Q: The target is the enamine deaminase RidA from an unclassified Arthrobacter.

Target sequence: MKRKLEAATVGPFSAGIISDGICYLSAQGGLDPMTGDVVPGGIRAETRQAMENIAAILASGGMTLDDVLTVTCYLTDISEWPAMNEEYASHFGADQILPARTAVAVAALPLNLRIEIAATARAPR

Starting minibinder: SKEEAKRAREAALKVFEKEAAKFAADKSPENLKKLVGAVRDVGKANNGNTAFLYYKLQKADPKEQLQMFLDAPEQ

The predicted pose of the binder on its target:
Amino acid sequence: MKRKLEAATVGPFSAGIISDGICYLSAQGGLDPMTGDVVPGGIRAETRQAMENIAAILASGGMTLDDVLTVTCYLTDISEWPAMNEEYASHFGADQILPARTAVAVAALPLNLRIEIAATARAPR
Amino acid sequence: SKEEAKRAREAALKVFEKEAAKFAADKSPENLKKLVGAVRDVGKANNGNTAFLYYKLQKADPKEQLQMFLDAPEQ
């Protein structure tokens, strides 16, 4: 059975959908959850906030980043991949099994974001 | 106004922080009920966006506080 996580969105989509033990998350950018503005500080700050926004949606369903199975990173400037990667890695513990990940460059993202991150996670049925 | 809305969000968040600290120190049903109310009030002031509060609860006490909150009856 398909069910929606209760996290709010600003468009015609759900923040997360759970079906058959998998949570499918909408892509998250580095948006401040209190203002909706893109956080200042460049790729590292946007990556940090995007990862925190993913963690927040997961938490609303009782999940953590340890439940993440797949990750896709969409960058507007692939040269920023090393800095993105350092910040991304800091959100996982040394003993965690890391998600399967793809990172690619795209022509543009909404709101002039530098990065968006999509994920799937294991979830309660 | 935008400034009024910003102040309302900030005020609601302050109440949440206070109630979250109280519940962390004393996990009584009364403090849980107040925490549930505080989260709802942030949602009212923040266009329904409360996911980041769940994360704050999870980070503060990874094993207990968030789970008790998620299991709480709707108010």

A: All structures and binding effects here are computed rather than measured, and may be mistaken.

Q: What do Pro29Lys and Thr50Val do in the binder? Neither original residue has a lasting target contact.

A: The design underperforms the starting sequence in silico. Neither replacement engages the target, so any effect is probably indirect, perhaps through the binder's fold.

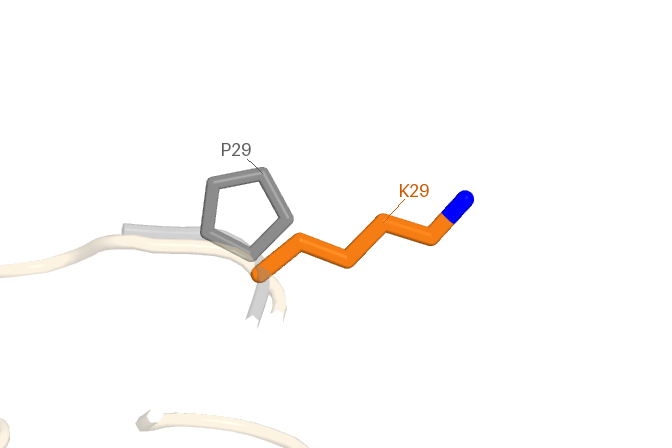
Pro29Lys, with no target residue nearby; close-ups show old side chains gray, new ones orange and target residues blue. Here and below, any dashes link polar atoms that lie close in one sampled model; the text follows the consensus of the predictions, so the two can differ.

Q: What about Tyr54Leu, Tyr55Val and Gln58Tyr in helix 3? Tyr54 lies against target Ala59 and Ser60, and Tyr55 against target Glu52, Ala55 and Ala56. Gln58 touches target Ala59 and hydrogen-bonds to the Met63 backbone.

A: In silico, this underperforms badly, with no reliable placement on the target. Altering so much of one helix face may spoil its fit, though no single substitution can be blamed.

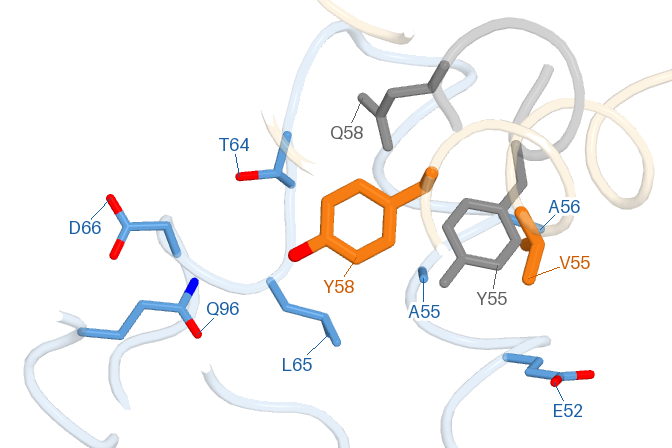
Tyr55Val and Gln58Tyr with target Glu52, Ala55, Ala56 and Thr64.

Q: And Tyr54His with Leu70Phe? Tyr54 covers target Ala59 and Ser60, while Leu70, in helix 4, grazes those two and Gly62.

A: It falls far below the parent sequence in silico, and its position is uncertain. Smaller, more polar histidine may cover that patch poorly, but Phe70 could also be responsible.

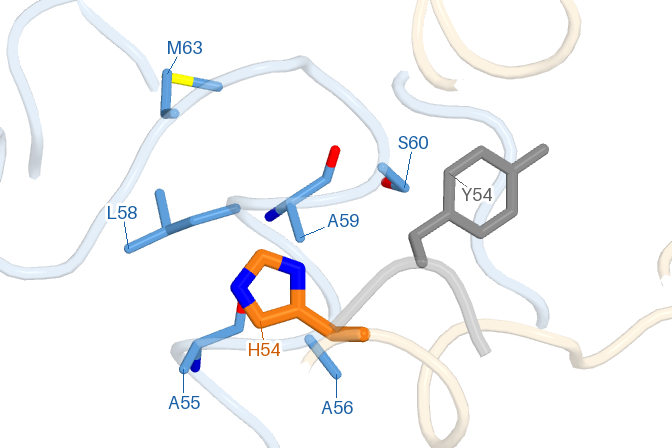
Tyr54His on the earlier pose, near target Ala59 and Ser60.

Q: How does Tyr55Leu fare alone, at the contact with target Glu52, Ala55 and Ala56?

A: It outperforms in silico and becomes the parent sequence. Leucine keeps those partners, and binder Ala51 now reaches target Ile57. A compact hydrophobic side chain probably lets the helices sit closer over the target's small alanines.

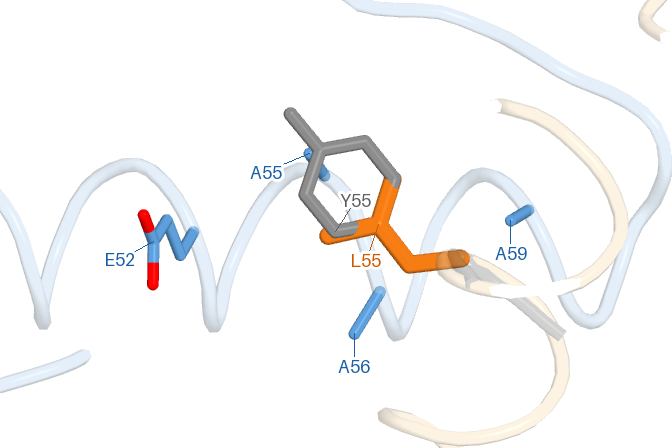
Tyr55Leu with target Glu52, Ala55, Ala56 and Ala59.

Q: Next come Asn47Ser, Ala51Arg and Leu55Gln. Loop residue Asn47 brushes target Ala8, Ala51 meets target Ala56 and Ile57, and Leu55 sits on the patch just described.

A: The design underperforms heavily in silico, without a dependable binding arrangement. Long, charged arginine and polar glutamine plausibly clash with this snug, largely nonpolar surface.

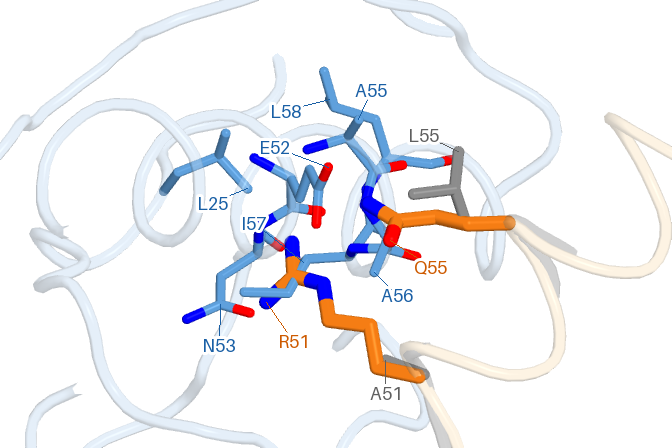
Ala51Arg and Leu55Gln on the earlier pose, near target Glu52, Ala56 and Ile57.

Q: What about Leu13Phe and Leu66Phe? Leu13 in helix 1 touches target Met34, and Leu66 in helix 4 touches target Ala59.

A: Together they outperform the parent sequence in silico, and both carry forward. The partners are unchanged, so the broader rings may cover them more fully. Either substitution could supply the gain.

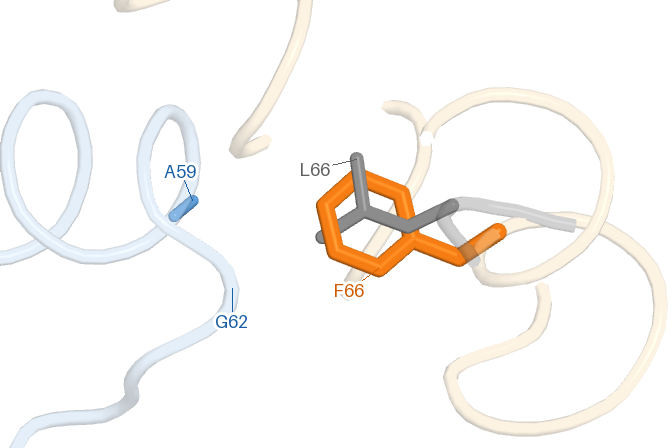
Leu66Phe with target Ala59 and Gly62.

Q: And Val42Phe, Asn47Gly and Leu70Phe? Val42 in helix 2 has no stable contact, Asn47 skims target Ala8, and Leu70 skims target Ala59, Ser60 and Gly62.

A: This underperforms by a wide margin in silico, and no trustworthy complex emerges. Added bulk or a looser loop might be the cause.

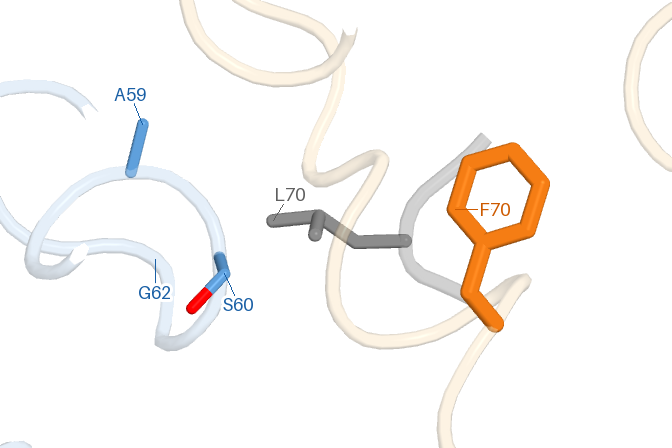
Leu70Phe on the earlier pose, near target Ala59, Ser60 and Gly62.

Q: What happens with Asn49Val, Ala51Trp and Leu70Ile? Asn49 touches target Ala8 and hydrogen-bonds to the Pro33 backbone. Ala51 meets target Ala56 and Ile57, and Leu70 has its same faint contacts.

A: In silico it strongly underperforms, leaving the binding mode unresolved. Valine's side chain cannot hydrogen-bond, and tryptophan probably overfills alanine's space.

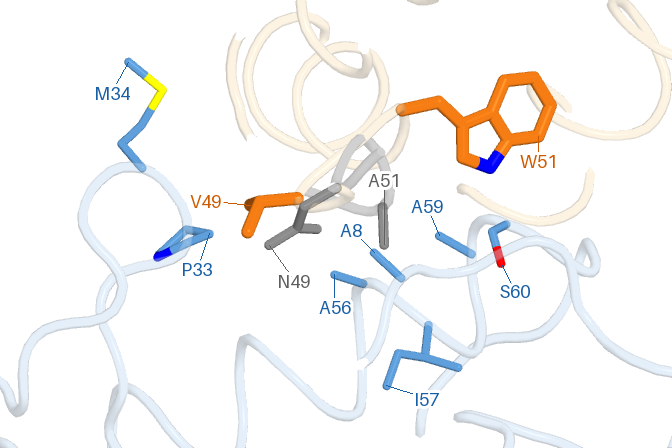
Ala51Trp and Asn49Val on the earlier pose, near target Pro33, Ala56 and Ile57.

Q: Suppose only Val42Phe and Leu70Phe are made, with Val42 initially off the interface and Leu70 at its edge?

A: The pair underperforms sharply in silico. Phe42 reaches target Met34, but Phe70 holds no contact and binder Phe66 loses target Ala59, suggesting that helix 4 is displaced.

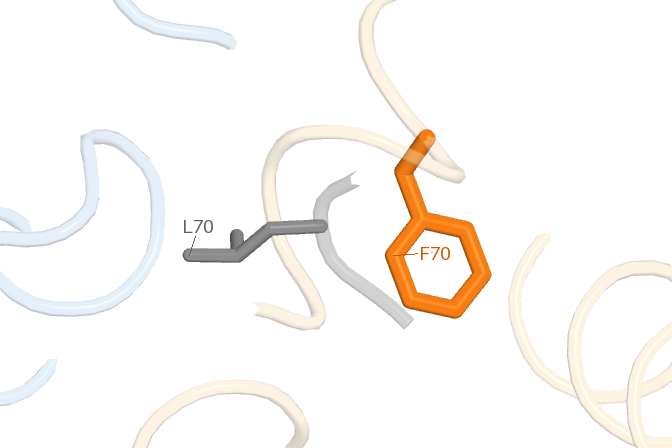
Leu70Phe, with the old binder laid onto the new pose and no target residue nearby.

Q: And Leu70Phe alone, replacing the light contact with target Ala59, Ser60 and Gly62?

A: It too lands far below the parent sequence in silico. Phe70 only grazes target Glu6, binder Gln67 meets target Gly61 and Gly62, and Phe66 again loses target Ala59. In this sequence, the ring seems to shift helix 4.

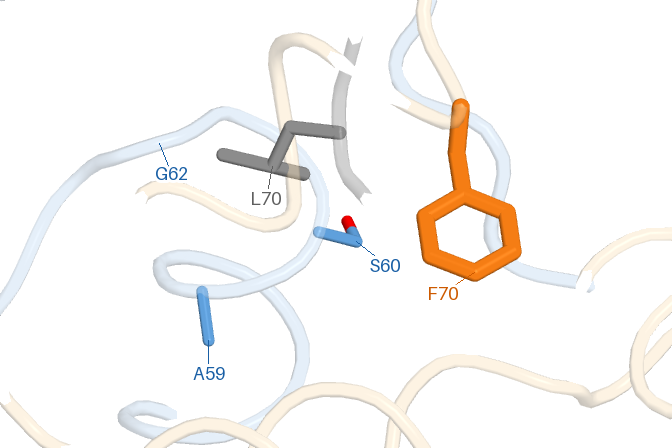
Leu70Phe with target Ala59, Ser60 and Gly62.

Q: What does Leu55Met do where leucine meets target Glu52, Ala55 and Ala56?

A: It greatly underperforms in silico. Methionine touches the same residues, so the contacts don't explain the drop. Its flexible, unbranched chain may fit less firmly.

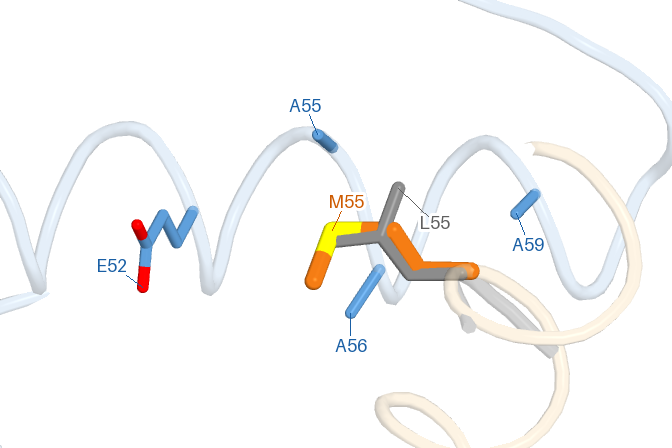
Leu55Met with target Glu52, Ala55, Ala56 and Ala59.

Q: How about Arg9Asn, Gln58Met and Phe66Tyr? Arg9 hydrogen-bonds to the backbone of target Met34, and Gln58 to that of target Met63. Both Gln58 and Phe66 touch target Ala59.

A: The design roughly matches the parent sequence in silico and isn't kept. Asn9 preserves its bond, Met58 trades its bond for contact with target Thr64, and Tyr66 adds one to the target's Ala59 backbone. Gains and losses may cancel.

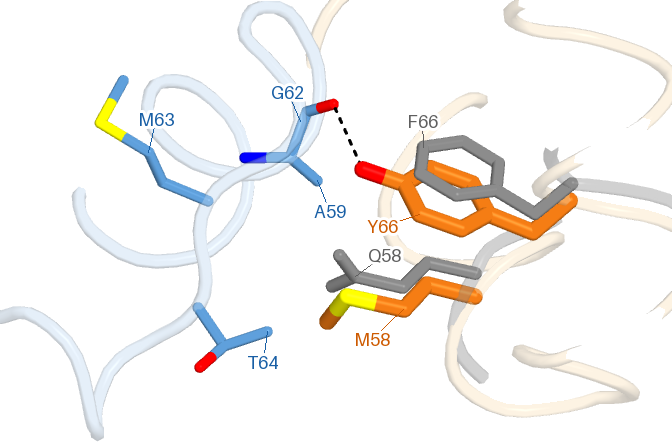
Gln58Met and Phe66Tyr with target Ala59, Met63 and Thr64.

Q: And Arg7Lys, at a helix 1 position with no persistent target contact?

A: Performance in silico is essentially unchanged, and the parent sequence stays. Lysine keeps the charge and also makes no lasting contact, which likely explains the tie.

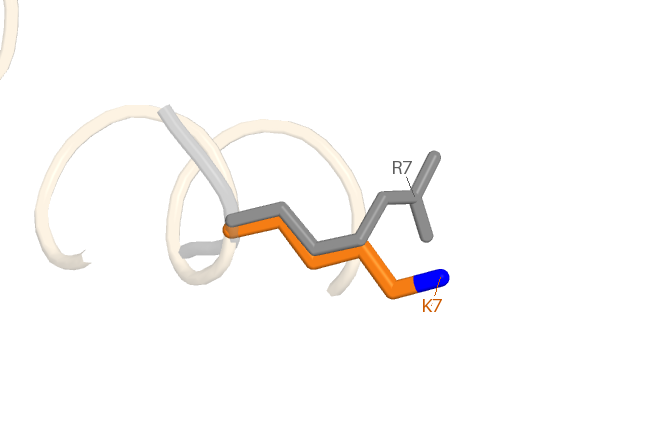
Arg7Lys, with no target residue nearby.

Q: What about Phe13Met, Asn46Asp and Phe66Tyr? Phe13 rests against target Met34, Asn46 hydrogen-bonds to the target's Pro33 backbone, and Phe66 touches target Ala59.

A: The design underperforms severely in silico and cannot be placed with confidence. Tyr66 was tolerated earlier, so suspicion falls on the others. Aspartate, notably, cannot donate a hydrogen bond to a backbone carbonyl as asparagine can.

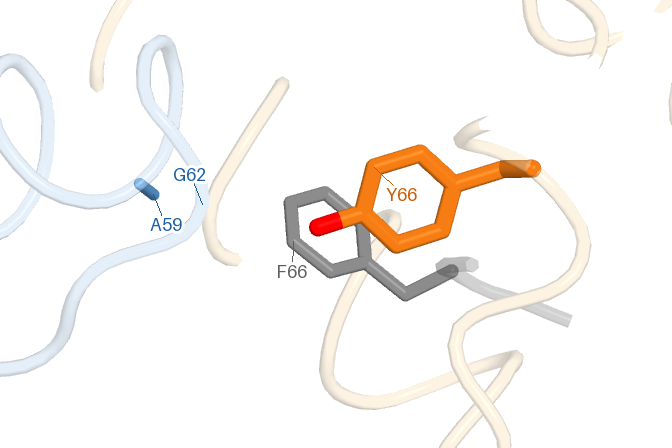
Phe66Tyr on the earlier pose, near target Ala59 and Gly62.

Q: And Arg40Lys, Leu70Phe and Pro73Met? Arg40 and Pro73 make no regular target contact, while Leu70 brushes target Ala59, Ser60 and Gly62.

A: This combination outperforms in silico and becomes the parent sequence. Phe70 now lies against target Gly61 and Gly62, whose lack of side chains leaves room for a flat ring. Lys40 and Met73 stay off the target. Since Leu70Phe alone did poorly, they apparently help indirectly, perhaps because removing proline lets helix 4 settle differently.

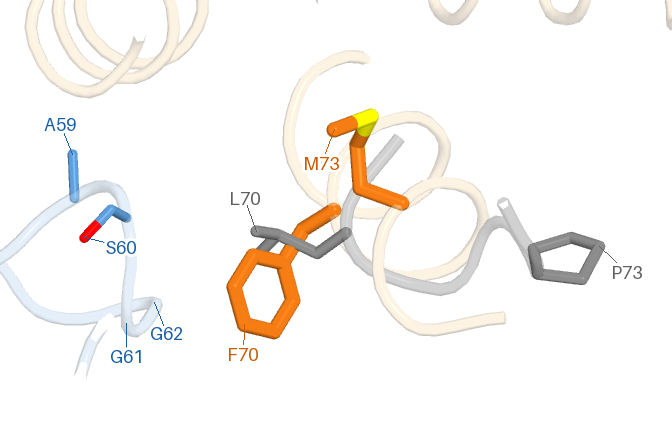
Leu70Phe and Pro73Met with target Ala59, Ser60, Gly61 and Gly62.

Q: What does Arg9Tyr do to the hydrogen bond with the target's Met34 backbone?

A: The design underperforms in silico, and that bond disappears, although tyrosine touches Met34. Binder Phe13 loses target Met34, Asn46 its bond to target Pro33, and Leu55 its contact with target Glu52. The rigid ring may nudge the binder out of position.

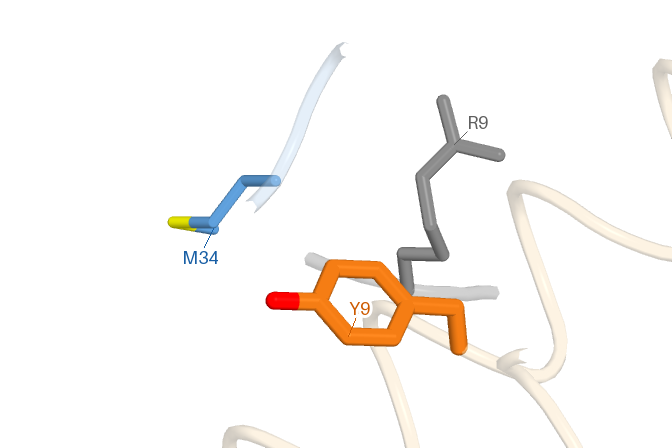
Arg9Tyr with target Met34.

Q: And Phe52Glu, in helix 3, where the ring lies against target Pro33 and Met34?

A: A large drop follows in silico. Glutamate retains only Pro33, and binder Arg9, Asn46 and Asn49 all lose their bonds to that target loop. The hydrophobic ring probably holds the loop where those bonds can form.

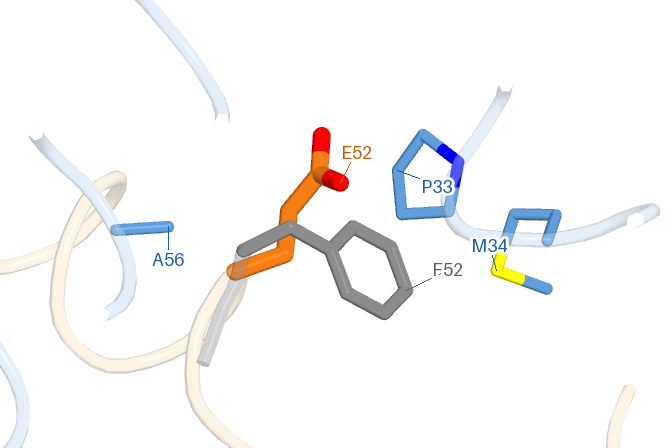
Phe52Glu with target Pro33, Met34 and Ala56.

Q: What about Ala45Val with Phe70Leu? Ala45 has no consistent contact, and Phe70 covers target Gly61 and Gly62.

A: It performs about level with the parent sequence in silico and isn't adopted. Val45 stays off the target, Leu70 resumes its faint contacts, and binder Arg9 gains packing against target Met34. Either that compensates or the ring at 70 adds little.

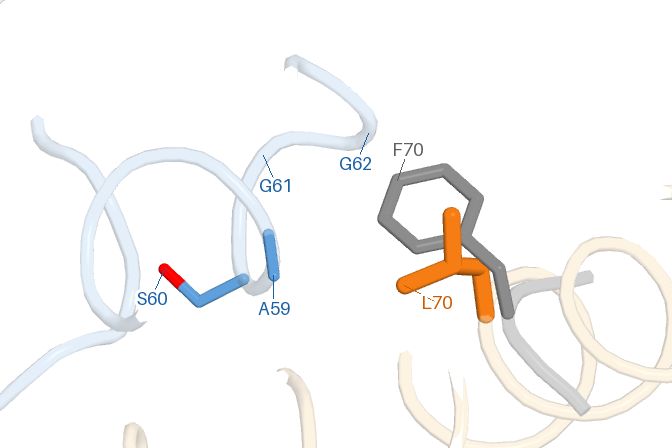
Phe70Leu with target Ala59, Ser60, Gly61 and Gly62.

Q: Which design is best overall?

A: The one carrying Leu13Phe, Arg40Lys, Tyr55Leu, Leu66Phe, Leu70Phe and Pro73Met. It far outperforms the starting sequence in silico, with a confidently predicted interface.

Final sequence: SKEEAKRAREAAFKVFEKEAAKFAADKSPENLKKLVGAVKDVGKANNGNTAFLYLKLQKADPKEQFQMFFDAMEQ

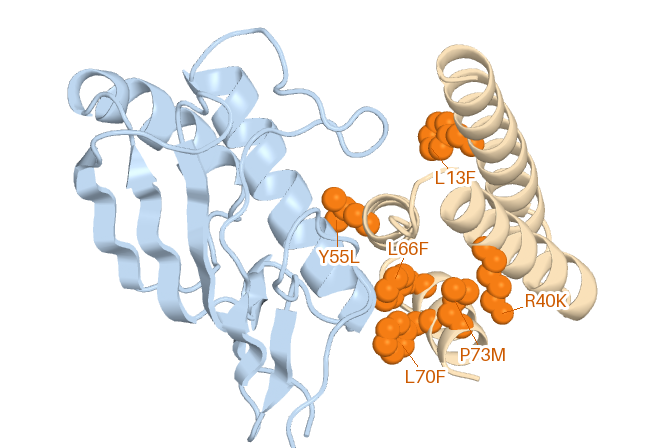
The final complex, with the target pale blue, the binder pale orange and changed side chains as orange spheres.

Q: What does this target want from a binder?

A: At the target's Pro33 and Met34 loop, the predictions favor hydrophobic cover from binder Phe52 and Phe13, surrounded by side chains that hydrogen-bond to the backbone: Asn46, Asn49 and arginine, or possibly asparagine, at 9.

Along the target helix from Glu52 to Gly61, they favor a close, mostly nonpolar fit. That means small Ala51, leucine over tyrosine or methionine at 55, and aromatic Tyr54 and Phe66, with Gln58 bonding to the target's Met63 backbone just beyond. Phenylalanine at 70 is favored only in the company of Lys40 and Met73, and may be dispensable even there.

They argue against glutamate at 52 and tyrosine at 9. Less certainly, since these came in combinations, they also discourage bulk at 51, a polar side chain at 55, and removing the hydrogen-bond donors at 46 and 49.